# Worked steps in fitting a nanobody to an anti-sigma factor antagonist

The target is an anti-sigma factor antagonist from Phycisphaerae, shown here as a sequence that may be one domain of the full protein.

Target sequence: MNDRTPLKVTTSDHDGARVLHPQGEIGYQEAPEFRTFVRAAFDAKPRAVVVDLGGVAYMGTPGVATLVEGLQISKRVGIPLVVAAMNDRVRAIFEIARLHTVFKIAASVDEAVKP

Starting nanobody, numbered sequentially along the chain: QVQLVESGGGLVQAGGSLRLSCAASESIRGLIAVGWFRQAPGPEREFVATIMWSDGDTYYRNSVKGRFTISRDNAKNTVYLQMNNMKPEDTAVYYCAALGVDEDRGYLLKVYWGQGTQVTVSS

Backbone model:
């Protein structure tokens, strides 16, 4: 397991929006912890949930699946989910997998938190 | 090492057709989807079309819908882009891209890119 970057997730609030800041990689080992943060963000019943992918260097299938589960929660509880600040590598994954057609995407966290 | 090879590019008159092919040198582990991107003179490569490997579902950039068709040959690990009613704005280098598991870091995803093939549409 060479050069793995451990996942660290922090949260912040901005005008009633809850922002998640995962840092590192979101692969098989990291996804369960990330899922916990996503669910907790929706449980707080914010105006919106924002996932800041600016610190996410690499993503695996379980990381993508966790975001899709977040979208399902978003639709069920009526709280918007926005994915923000993807690097080119993660953005290419989203585009090939057609996720850009189903997620709300913002270029920056500042844009994502706007009402 | 997986290599994607595009073919079928060239010069075509406006209103004409071209068919691009993308072949992989070997199977891509955990293949999820294959798509086409293009880059005209300018800074950004843009999405054109994708096909999901599990169910064959397809998605297109709005400006090519109804004119371009992405398809695959299950037996050959080959993906095609049929481009009909071509327009000068379709002129670009077209890149094949495949989303699969990173061979070196199997817990991550990787996009495998081809070298590109030039498509030029004259008016």
């Amino acid at each position: 397991m060479n050069d793995r970057t451990p996942l660290k997730v922090t949260t912040s609030d901005h005008d009633g929006a809850r922002v998640l800041h995962p840092q590192g990689e979101i692969g098989y080992q990291e996804a369960p912890e990330f899922r916990t943060f996503v669910r907790a963000a929706f449980d707080a019943k914010p105006r919106a949930v924002v996932v800041d992918l600016g610190g996410v260097a690499y993503m695996g299938t379980p990381g993508v699946a966790t975001l899709v589960e977040g979208l399902q929660i978003s639709k069920r509880v009526g709280i918007p989910l926005v994915v923000a600040a993807m690097n080119d590598r993660v953005r290419a994954i989203f585009e090939i997998a057609r996720l850009h057609t189903v997620f709300k995407i913002a270029a920056s966290v500042d844009e994502a938190v706007k009402p | 090492q997986v290599q994607l090879v595009e073919s079928g590019g060239g010069l075509v008159q406006a209103g004409g057709s071209l068919r691009l092919s993308c072949a992989a040198s070997e199977s891509i582990r955990g293949l999820i989807a294959v798509g086409w991107f293009r880059q005209a003179p300018g800074p950004e490569r843009e999405f054109v079309a994708t096909i999901m490997w599990s169910d064959g579902d397809t998605y297109y950039r709005n400006s090519v819908k109804g004119r371009f068709t992405i398809s695959r040959d299950n037996a050959k690990n080959t993906v095609y882009l049929q481009m009909n009613n071509m327009k000068p704005e379709d002129t670009a280098v077209y890149y094949c891209a495949a989303l699969g598991v990173d061979e070196d870091r199997g817990y991550l995803l990787k996009v495998y890119w081809g070298q590109g093939t030039q498509v030029t549409v004259s008016s």

The structures and binding outcomes described here all come from computer prediction, not from laboratory measurement.

## Step 1: Y107G and L108R

The starting design is the first baseline. In its CDR3 loop, binder Y107 rests against target R4, while its neighbor L108 sits against target E25, Y58 and M59. What happens if the tyrosine becomes glycine and the leucine becomes arginine?

The pair brings a plain predicted gain and becomes the new baseline. G107 now forms a backbone-to-backbone hydrogen bond with target T61, and R108 forms a salt bridge with E25 while still touching Y58. Binder R105 gives up its own salt bridge with E25. A positive side chain plausibly suits acidic E25 better than leucine does, but the two mutations arrive together, so neither can claim the gain.

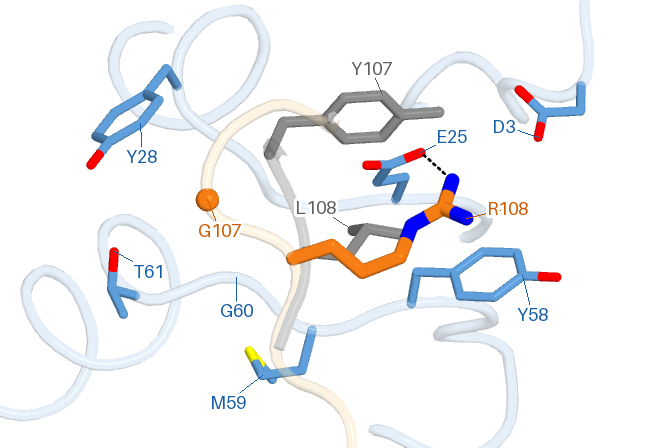
Close-up of Y107G and L108R, with the old side chains in gray, the new ones in orange and target residues including E25, Y58 and T61 in blue. Only one of the repeated predictions is pictured each time, with dashes for its possible hydrogen bonds; some don't hold up in repeat predictions, and the text doesn't count them.

## Step 2: R105K and R108K

In the baseline, binder R108 holds its salt bridge with target E25 and lies against Y58. Binder R105, also in CDR3, has only marginal contact with R4 and E25. Lysine keeps the positive charge at both positions. Is charge enough?

The answer is a large predicted loss, and the baseline stands. The model no longer places the binder reliably, so there are no new contacts to interpret. Since both charges are kept, charge alone probably does not account for what the arginines contribute. Which of the two replacements matters more remains open.

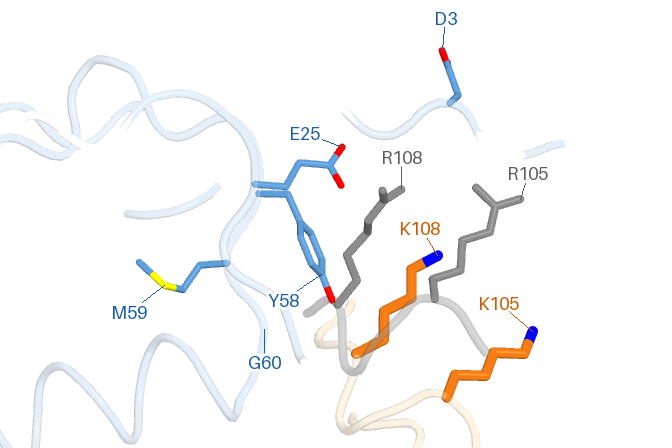
Close-up of R105K and R108K, with target residues D3, E25, Y58, M59 and G60.

## Step 3: R108Q

Now binder R108 changes alone. It bridges to target E25 and touches Y58; glutamine is still polar but carries no charge. Can it stand in?

Here the model predicts a plain loss, so arginine stays in the baseline. Q108 keeps its contact with Y58 but has no salt bridge with E25. Nearby in CDR2, T50 picks up contact with target R98 and M52 loses contact with A97. The likely reason for the loss is the missing positive charge opposite E25.

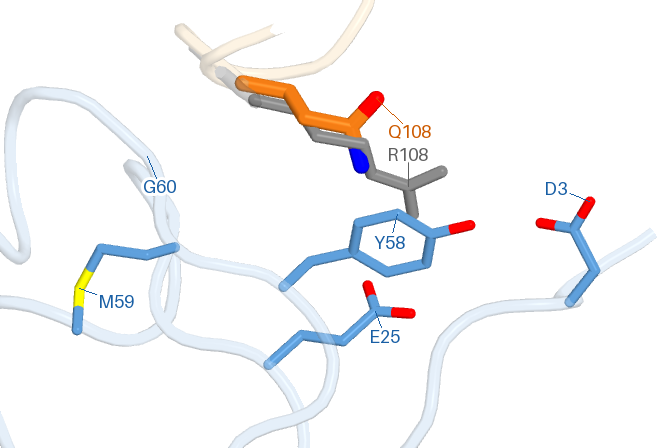
Close-up of R108Q, with target residues D3, E25, Y58, M59 and G60.

## Step 4: L99A

Binder L99, near the start of CDR3, is a greasy side chain set against target I93 and I96. Alanine is also nonpolar, but much smaller. Does the smaller side chain suffice?

The predicted loss is large, and L99 is retained. The model gives no dependable placement for the variant, so its contacts cannot be read. A reasonable inference is that alanine is too small to cover the two target isoleucines as leucine does.

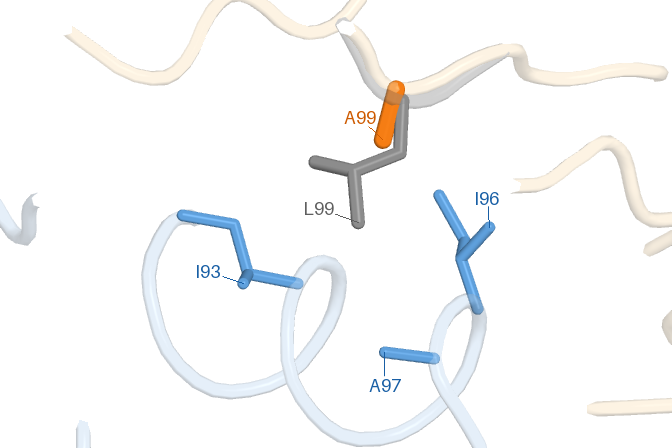
Close-up of L99A, the variant laid onto the earlier design's pose, with target residues I93, I96 and A97.

## Step 5: G107N

Glycine at binder position 107 pairs with target T61 through the backbone of both residues. Asparagine adds a polar side chain at this point in CDR3. Does the extra polarity help?

It does not, according to the model: the result is a plain predicted loss, and G107 remains. N107 forms a hydrogen bond to target E25, but the backbone pairing with T61 disappears. Around it, V111 gains contact with A92 and I93, while V101 loses T61 and L109 loses M59. The new bond to E25 perhaps does not make up for the contacts given up.

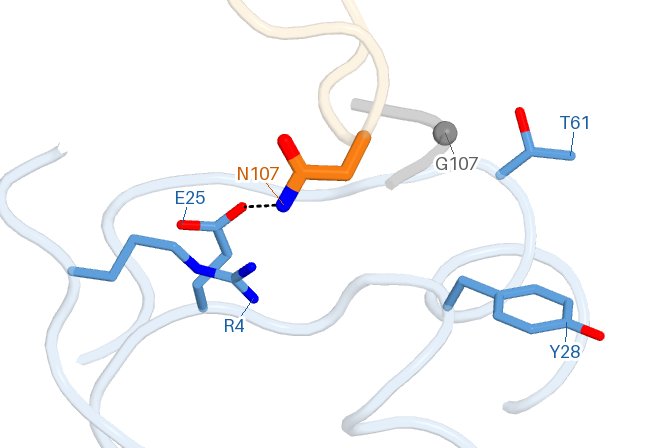
Close-up of G107N, with target residues R4, E25, Y28 and T61.

## Step 6: G106I

One residue earlier in CDR3, binder G106 forms a backbone-to-backbone hydrogen bond with target Y28. Isoleucine would put a bulky, greasy side chain where there is none. Is there room for it?

The model predicts a large loss, leaving the baseline unchanged. With no reliable pose for the variant, the fate of the Y28 bond cannot be seen. Bulk at this position is the likely problem, since glycine has no side chain to accommodate.

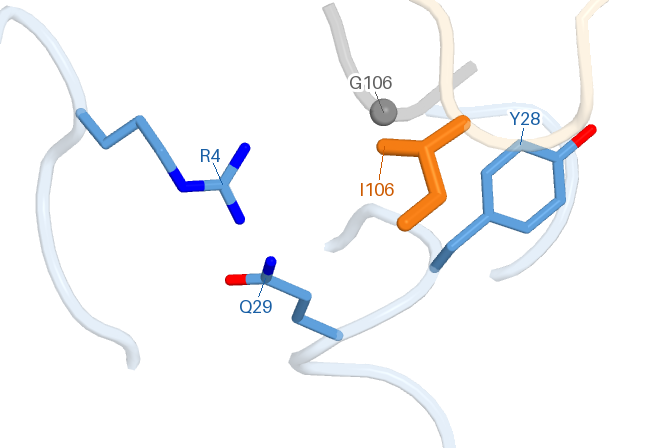
Close-up of G106I, the variant laid onto the earlier design's pose, with target residues R4, Y28 and Q29.

## Step 7: L109N

Binder L109 sits in the middle of the CDR3 contact. Its backbone bonds to the backbone of target M59, and the residue also rests against M59, G60, T61 and I93. Asparagine is similar in size but polar. Can it take over?

Again the predicted loss is large, and leucine stays. The model cannot settle on a pose, so no replacement contacts can be described. Because the two side chains are close in size, the likelier explanation is polarity: asparagine is a poor match for a partly greasy surface that includes M59 and I93.

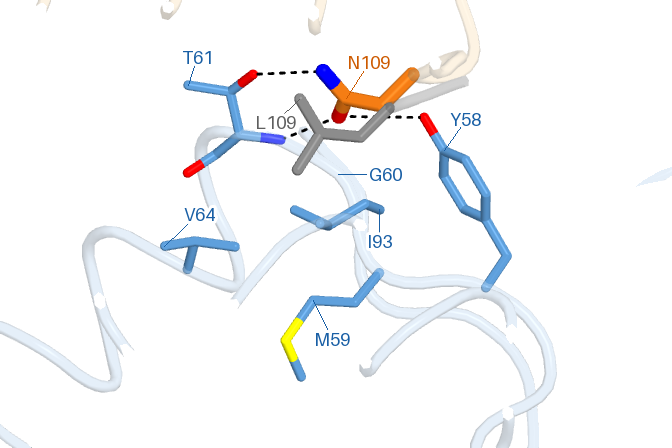
Close-up of L109N, with target residues Y58, M59, G60, T61, V64 and I93.

## Step 8: G107E

Back at position 107, the baseline glycine still pairs with target T61 through the backbone. Glutamate brings a negative charge into a neighborhood that holds both basic R4 and acidic E25. Which influence prevails?

Neither, it seems: the predicted outcome is essentially unchanged, and the baseline keeps its glycine. E107 retains the backbone bond with T61, adds a salt bridge with R4 and a hydrogen bond to the backbone of Y28, and touches G27. It also lies near E25 and E30, which carry the same charge. Attraction to R4 and repulsion from the two acids may roughly cancel.

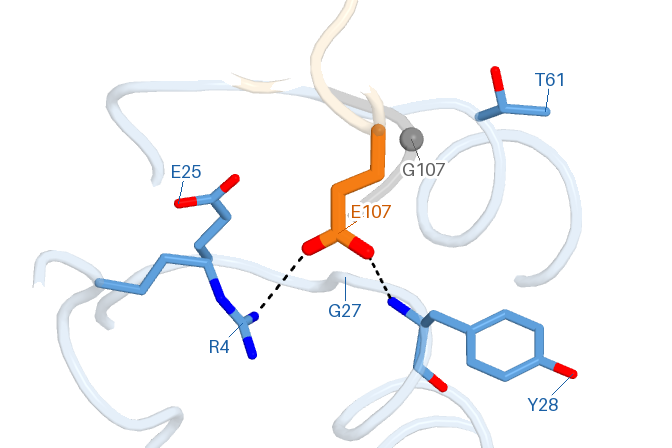
Close-up of G107E, with target residues R4, E25, G27, Y28 and T61.

## Step 9: G106R

Binder G106, with its backbone bond to target Y28, is changed once more. This time the newcomer is arginine, which is long and charged where isoleucine was greasy. Does a different character make a side chain acceptable here?

A large predicted loss follows, and G106 stays. The variant has no trustworthy pose, so its contacts are unknown. Greasy and charged side chains fail alike in the model, which suggests that size, more than polarity, is the difficulty at this position.

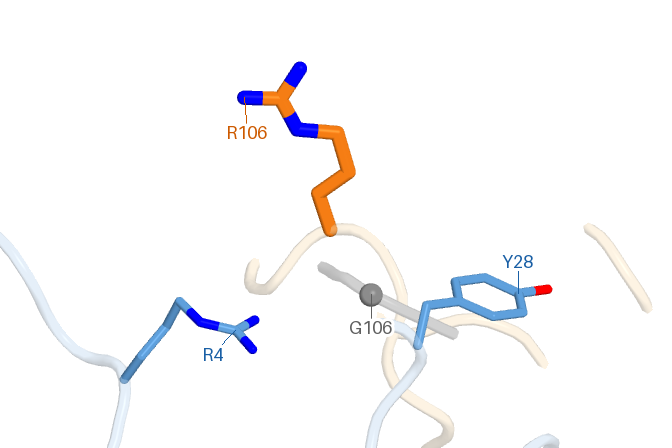
Close-up of G106R, the variant laid onto the earlier design's pose, with target residues R4 and Y28.

## Step 10: M52R

In CDR2, binder M52 rests against target A97 and R98. Arginine would place a positive charge close to R98, which is itself positive. Should this be expected to hurt?

On the contrary, the model predicts a large gain, and M52R joins the baseline. R52 does sit near R98 with the same charge, and the methionine's contacts are gone. Elsewhere, T50 now touches R98, and the backbone of R105 forms a hydrogen bond to R4. These modest changes do not clearly explain so large an effect.

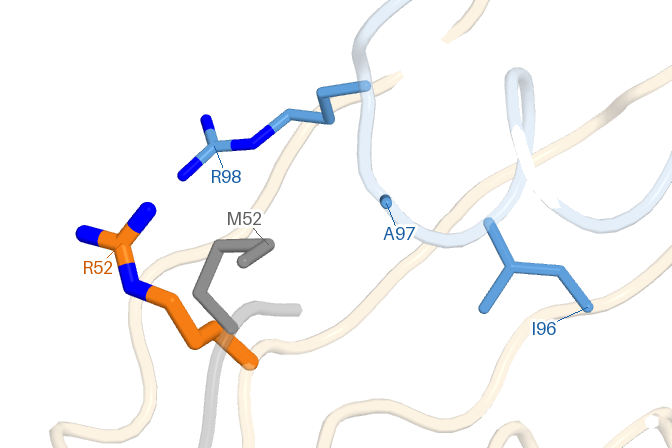
Close-up of M52R, with target residues I96, A97 and R98.

## Step 11: D57Y and G107P

Two separate loops change together. Binder D57, in CDR2, forms a salt bridge with target R98; G107, in CDR3, has its backbone bond with T61. They become tyrosine and proline. Does the interface tolerate both?

The model predicts a large loss, and both original residues remain. The pose is too uncertain to show what either newcomer touches. Nothing here separates an effect at position 57 from one at position 107, so the cause stays undecided.

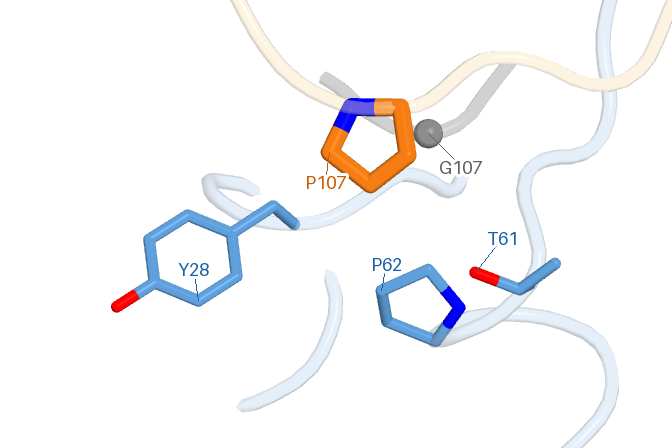
Close-up of G107P, with target residues Y28, T61 and P62.

## Step 12: D57S

Position 57 now changes alone. Binder D57 offers a negative charge to target R98, whereas serine is small, polar and neutral. Is the charge essential?

Apparently not: the predicted outcome hardly moves, and aspartate is kept in the baseline. S57 hydrogen bonds to R98, including through its own backbone. Polar contact with R98 may be enough to offset the lost salt bridge.

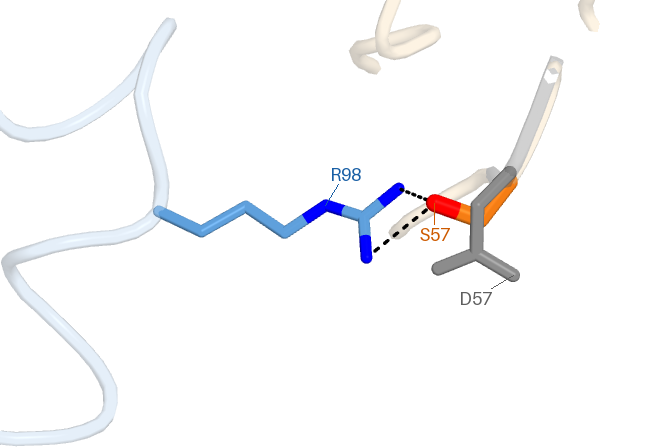
Close-up of D57S, with target residue R98.

## Step 13: Y59F and R105Y

Binder Y59, in CDR2, lies against target R98, H100 and T101. In CDR3, R105 now forms a salt bridge with D3 and a backbone hydrogen bond to R4. Phenylalanine keeps the ring at 59 but drops the hydroxyl; tyrosine at 105 gives up the positive charge. What is the combined effect?

It is a plain predicted loss, so neither mutation is carried forward. F59 touches the same three target residues as before. Y105, by contrast, keeps only slight contact with E25. The contacts point toward the lost charge at 105, but with both mutations made at once, that remains a suspicion.

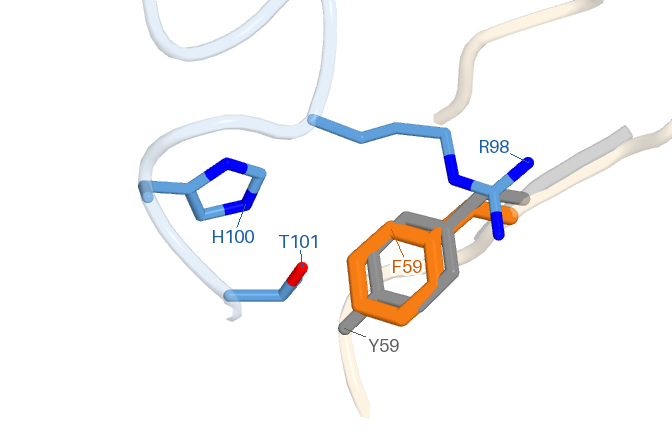
Close-up of Y59F, with target residues R98, H100 and T101.

## Step 14: R52Y

Baseline R52 sits near target R98, like charge beside like charge. Tyrosine would remove that apparent conflict and offer an aromatic ring instead. Is it an improvement?

The prediction is a large loss, and R52 stays. Y52 actually makes more obvious contact: it rests against A97 and R98 and hydrogen bonds to the backbone of A97. The backbone bond between R105 and R4 is lost, but that alone is a thin explanation. The contacts do not show why arginine is so strongly favored.

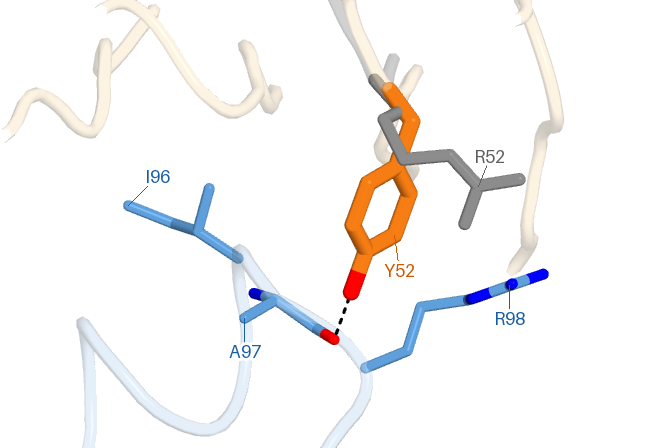
Close-up of R52Y, with target residues I96, A97 and R98.

## Step 15: T58D and L109I

Binder T58, in CDR2, only grazes target R98. L109 pairs with the backbone of M59 and rests against M59, G60, T61 and I93. Aspartate adds a negative charge at 58, while isoleucine keeps 109 greasy but changes its shape. Is this a gentle pair of substitutions?

The model says otherwise, predicting a large loss, and the baseline is unchanged. D58 still only grazes R98. I109 keeps G60, T61 and I93 but loses its contact with M59, and its backbone now bonds to Y58. F37 gains A92, yet the R105 bond to R4, the G106 bond to Y28 and the R108 salt bridge with E25 all vanish. The disruption centers on CDR3, which makes 109 the likelier source, though the pair is never separated.

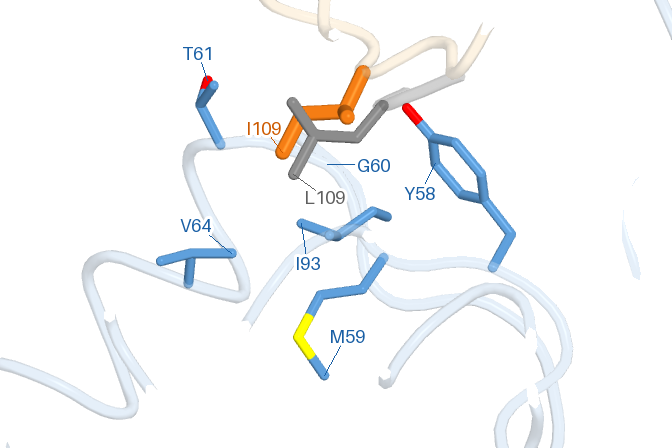
Close-up of L109I, with target residues Y58, M59, G60, T61, V64 and I93.

## Step 16: K110I

Binder K110 lies in CDR3 between two contacting residues, yet has no lasting contact with the target itself. Isoleucine swaps its charge for a greasy side chain. Can a residue that touches nothing on the target matter?

In the model it can: this is a plain predicted gain, and K110I enters the baseline. I110 has no steady target contact either, so the interface offers no explanation. An effect within the binder is possible, but not shown.

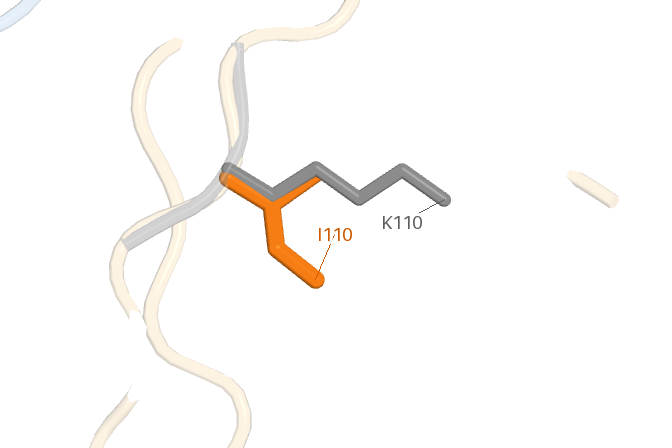
Close-up of K110I, with no target residue close enough to be drawn.

## Step 17: Y59L

Binder Y59 rests against target R98, H100 and T101. Leucine is greasy but has no aromatic ring. Is the ring needed?

The predicted outcome stays about level, and the baseline retains tyrosine. L59 still touches R98 and T101 but no longer reaches H100. A greasy side chain seems adequate here without aromaticity, and the H100 contact appears dispensable.

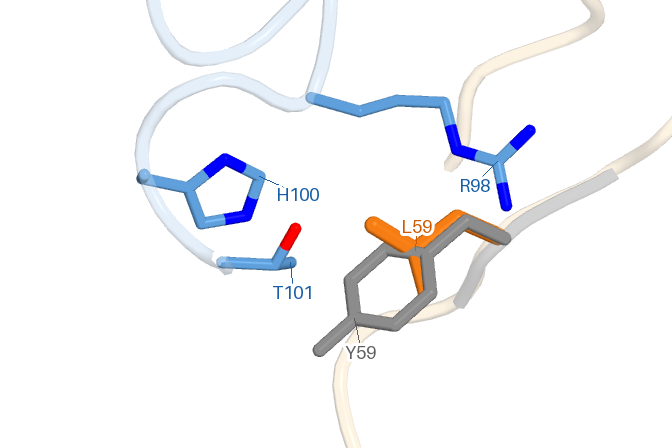
Close-up of Y59L, with target residues R98, H100 and T101.

## Step 18: T50I

In CDR2, the side chain of binder T50 hydrogen bonds to the backbone of target I96, and the residue also rests against I96 and R98. Isoleucine is somewhat larger and cannot make that side-chain bond. Will greasy contact with I96 compensate?

It does not: the model predicts a large loss, and T50 is kept. I50 still touches I96, but the hydrogen bond and the contact with R98 are gone. The missing polar group is the likely reason.

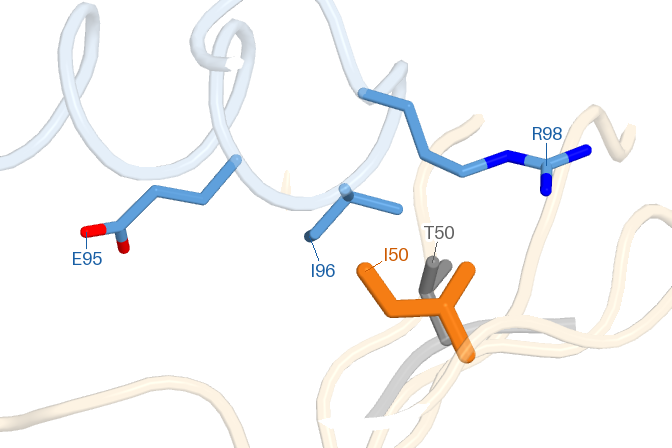
Close-up of T50I, with target residues E95, I96 and R98.

## The best design and what this target wants

The overall best design is the baseline left after K110I. It carries Y107G, L108R, M52R and K110I, and shows a large predicted gain over the start.

Best design: QVQLVESGGGLVQAGGSLRLSCAASESIRGLIAVGWFRQAPGPEREFVATIRWSDGDTYYRNSVKGRFTISRDNAKNTVYLQMNNMKPEDTAVYYCAALGVDEDRGGRLIVYWGQGTQVTVSS

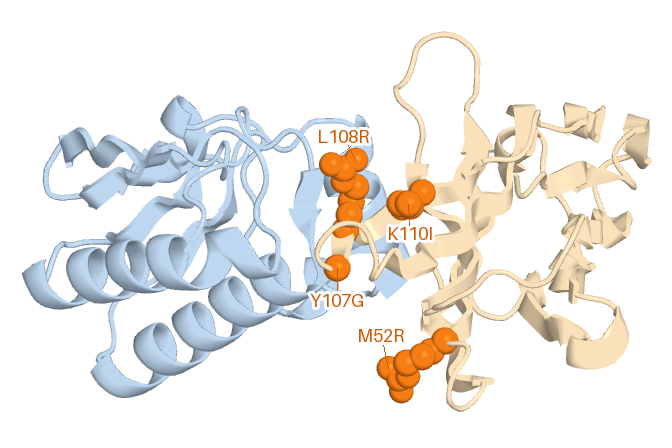
The whole final complex, with the target in pale blue, the binder in pale orange and the side chains that differ from the start as orange spheres.

The predictions favor a CDR3 that is greasy at two anchor points. Binder position 99 needs a side chain larger than alanine against target I93 and I96. Position 109 favors leucine beside M59, G60, T61 and I93: polar asparagine fares badly, and isoleucine does too, though only alongside T58D.

Between these anchors, position 106 should stay glycine, since both larger side chains tried there bring large predicted losses. Position 107 is less strict: glutamate matches glycine, asparagine does worse, and proline is tested only with D57Y. Position 108 favors arginine facing E25; neutral glutamine is weaker, and lysine fails in a pair with R105K. Arginine also looks like the safer choice at 105, but every test there includes a second mutation.

In CDR2, position 50 calls for threonine, whose side chain can bond to the backbone of I96. Position 52 strongly favors arginine over methionine or tyrosine, for reasons the contacts leave unclear. Position 57 accepts aspartate or serine beside R98, and position 59 accepts tyrosine or leucine.

What the predictions advise against is bulk at 106, a shrunken side chain at 99, polarity at 109 and loss of the polar group at 50. They also caution against judging a mutation by its visible contacts alone: R52 improves the prediction beside a like charge, and I110 does so without touching the target.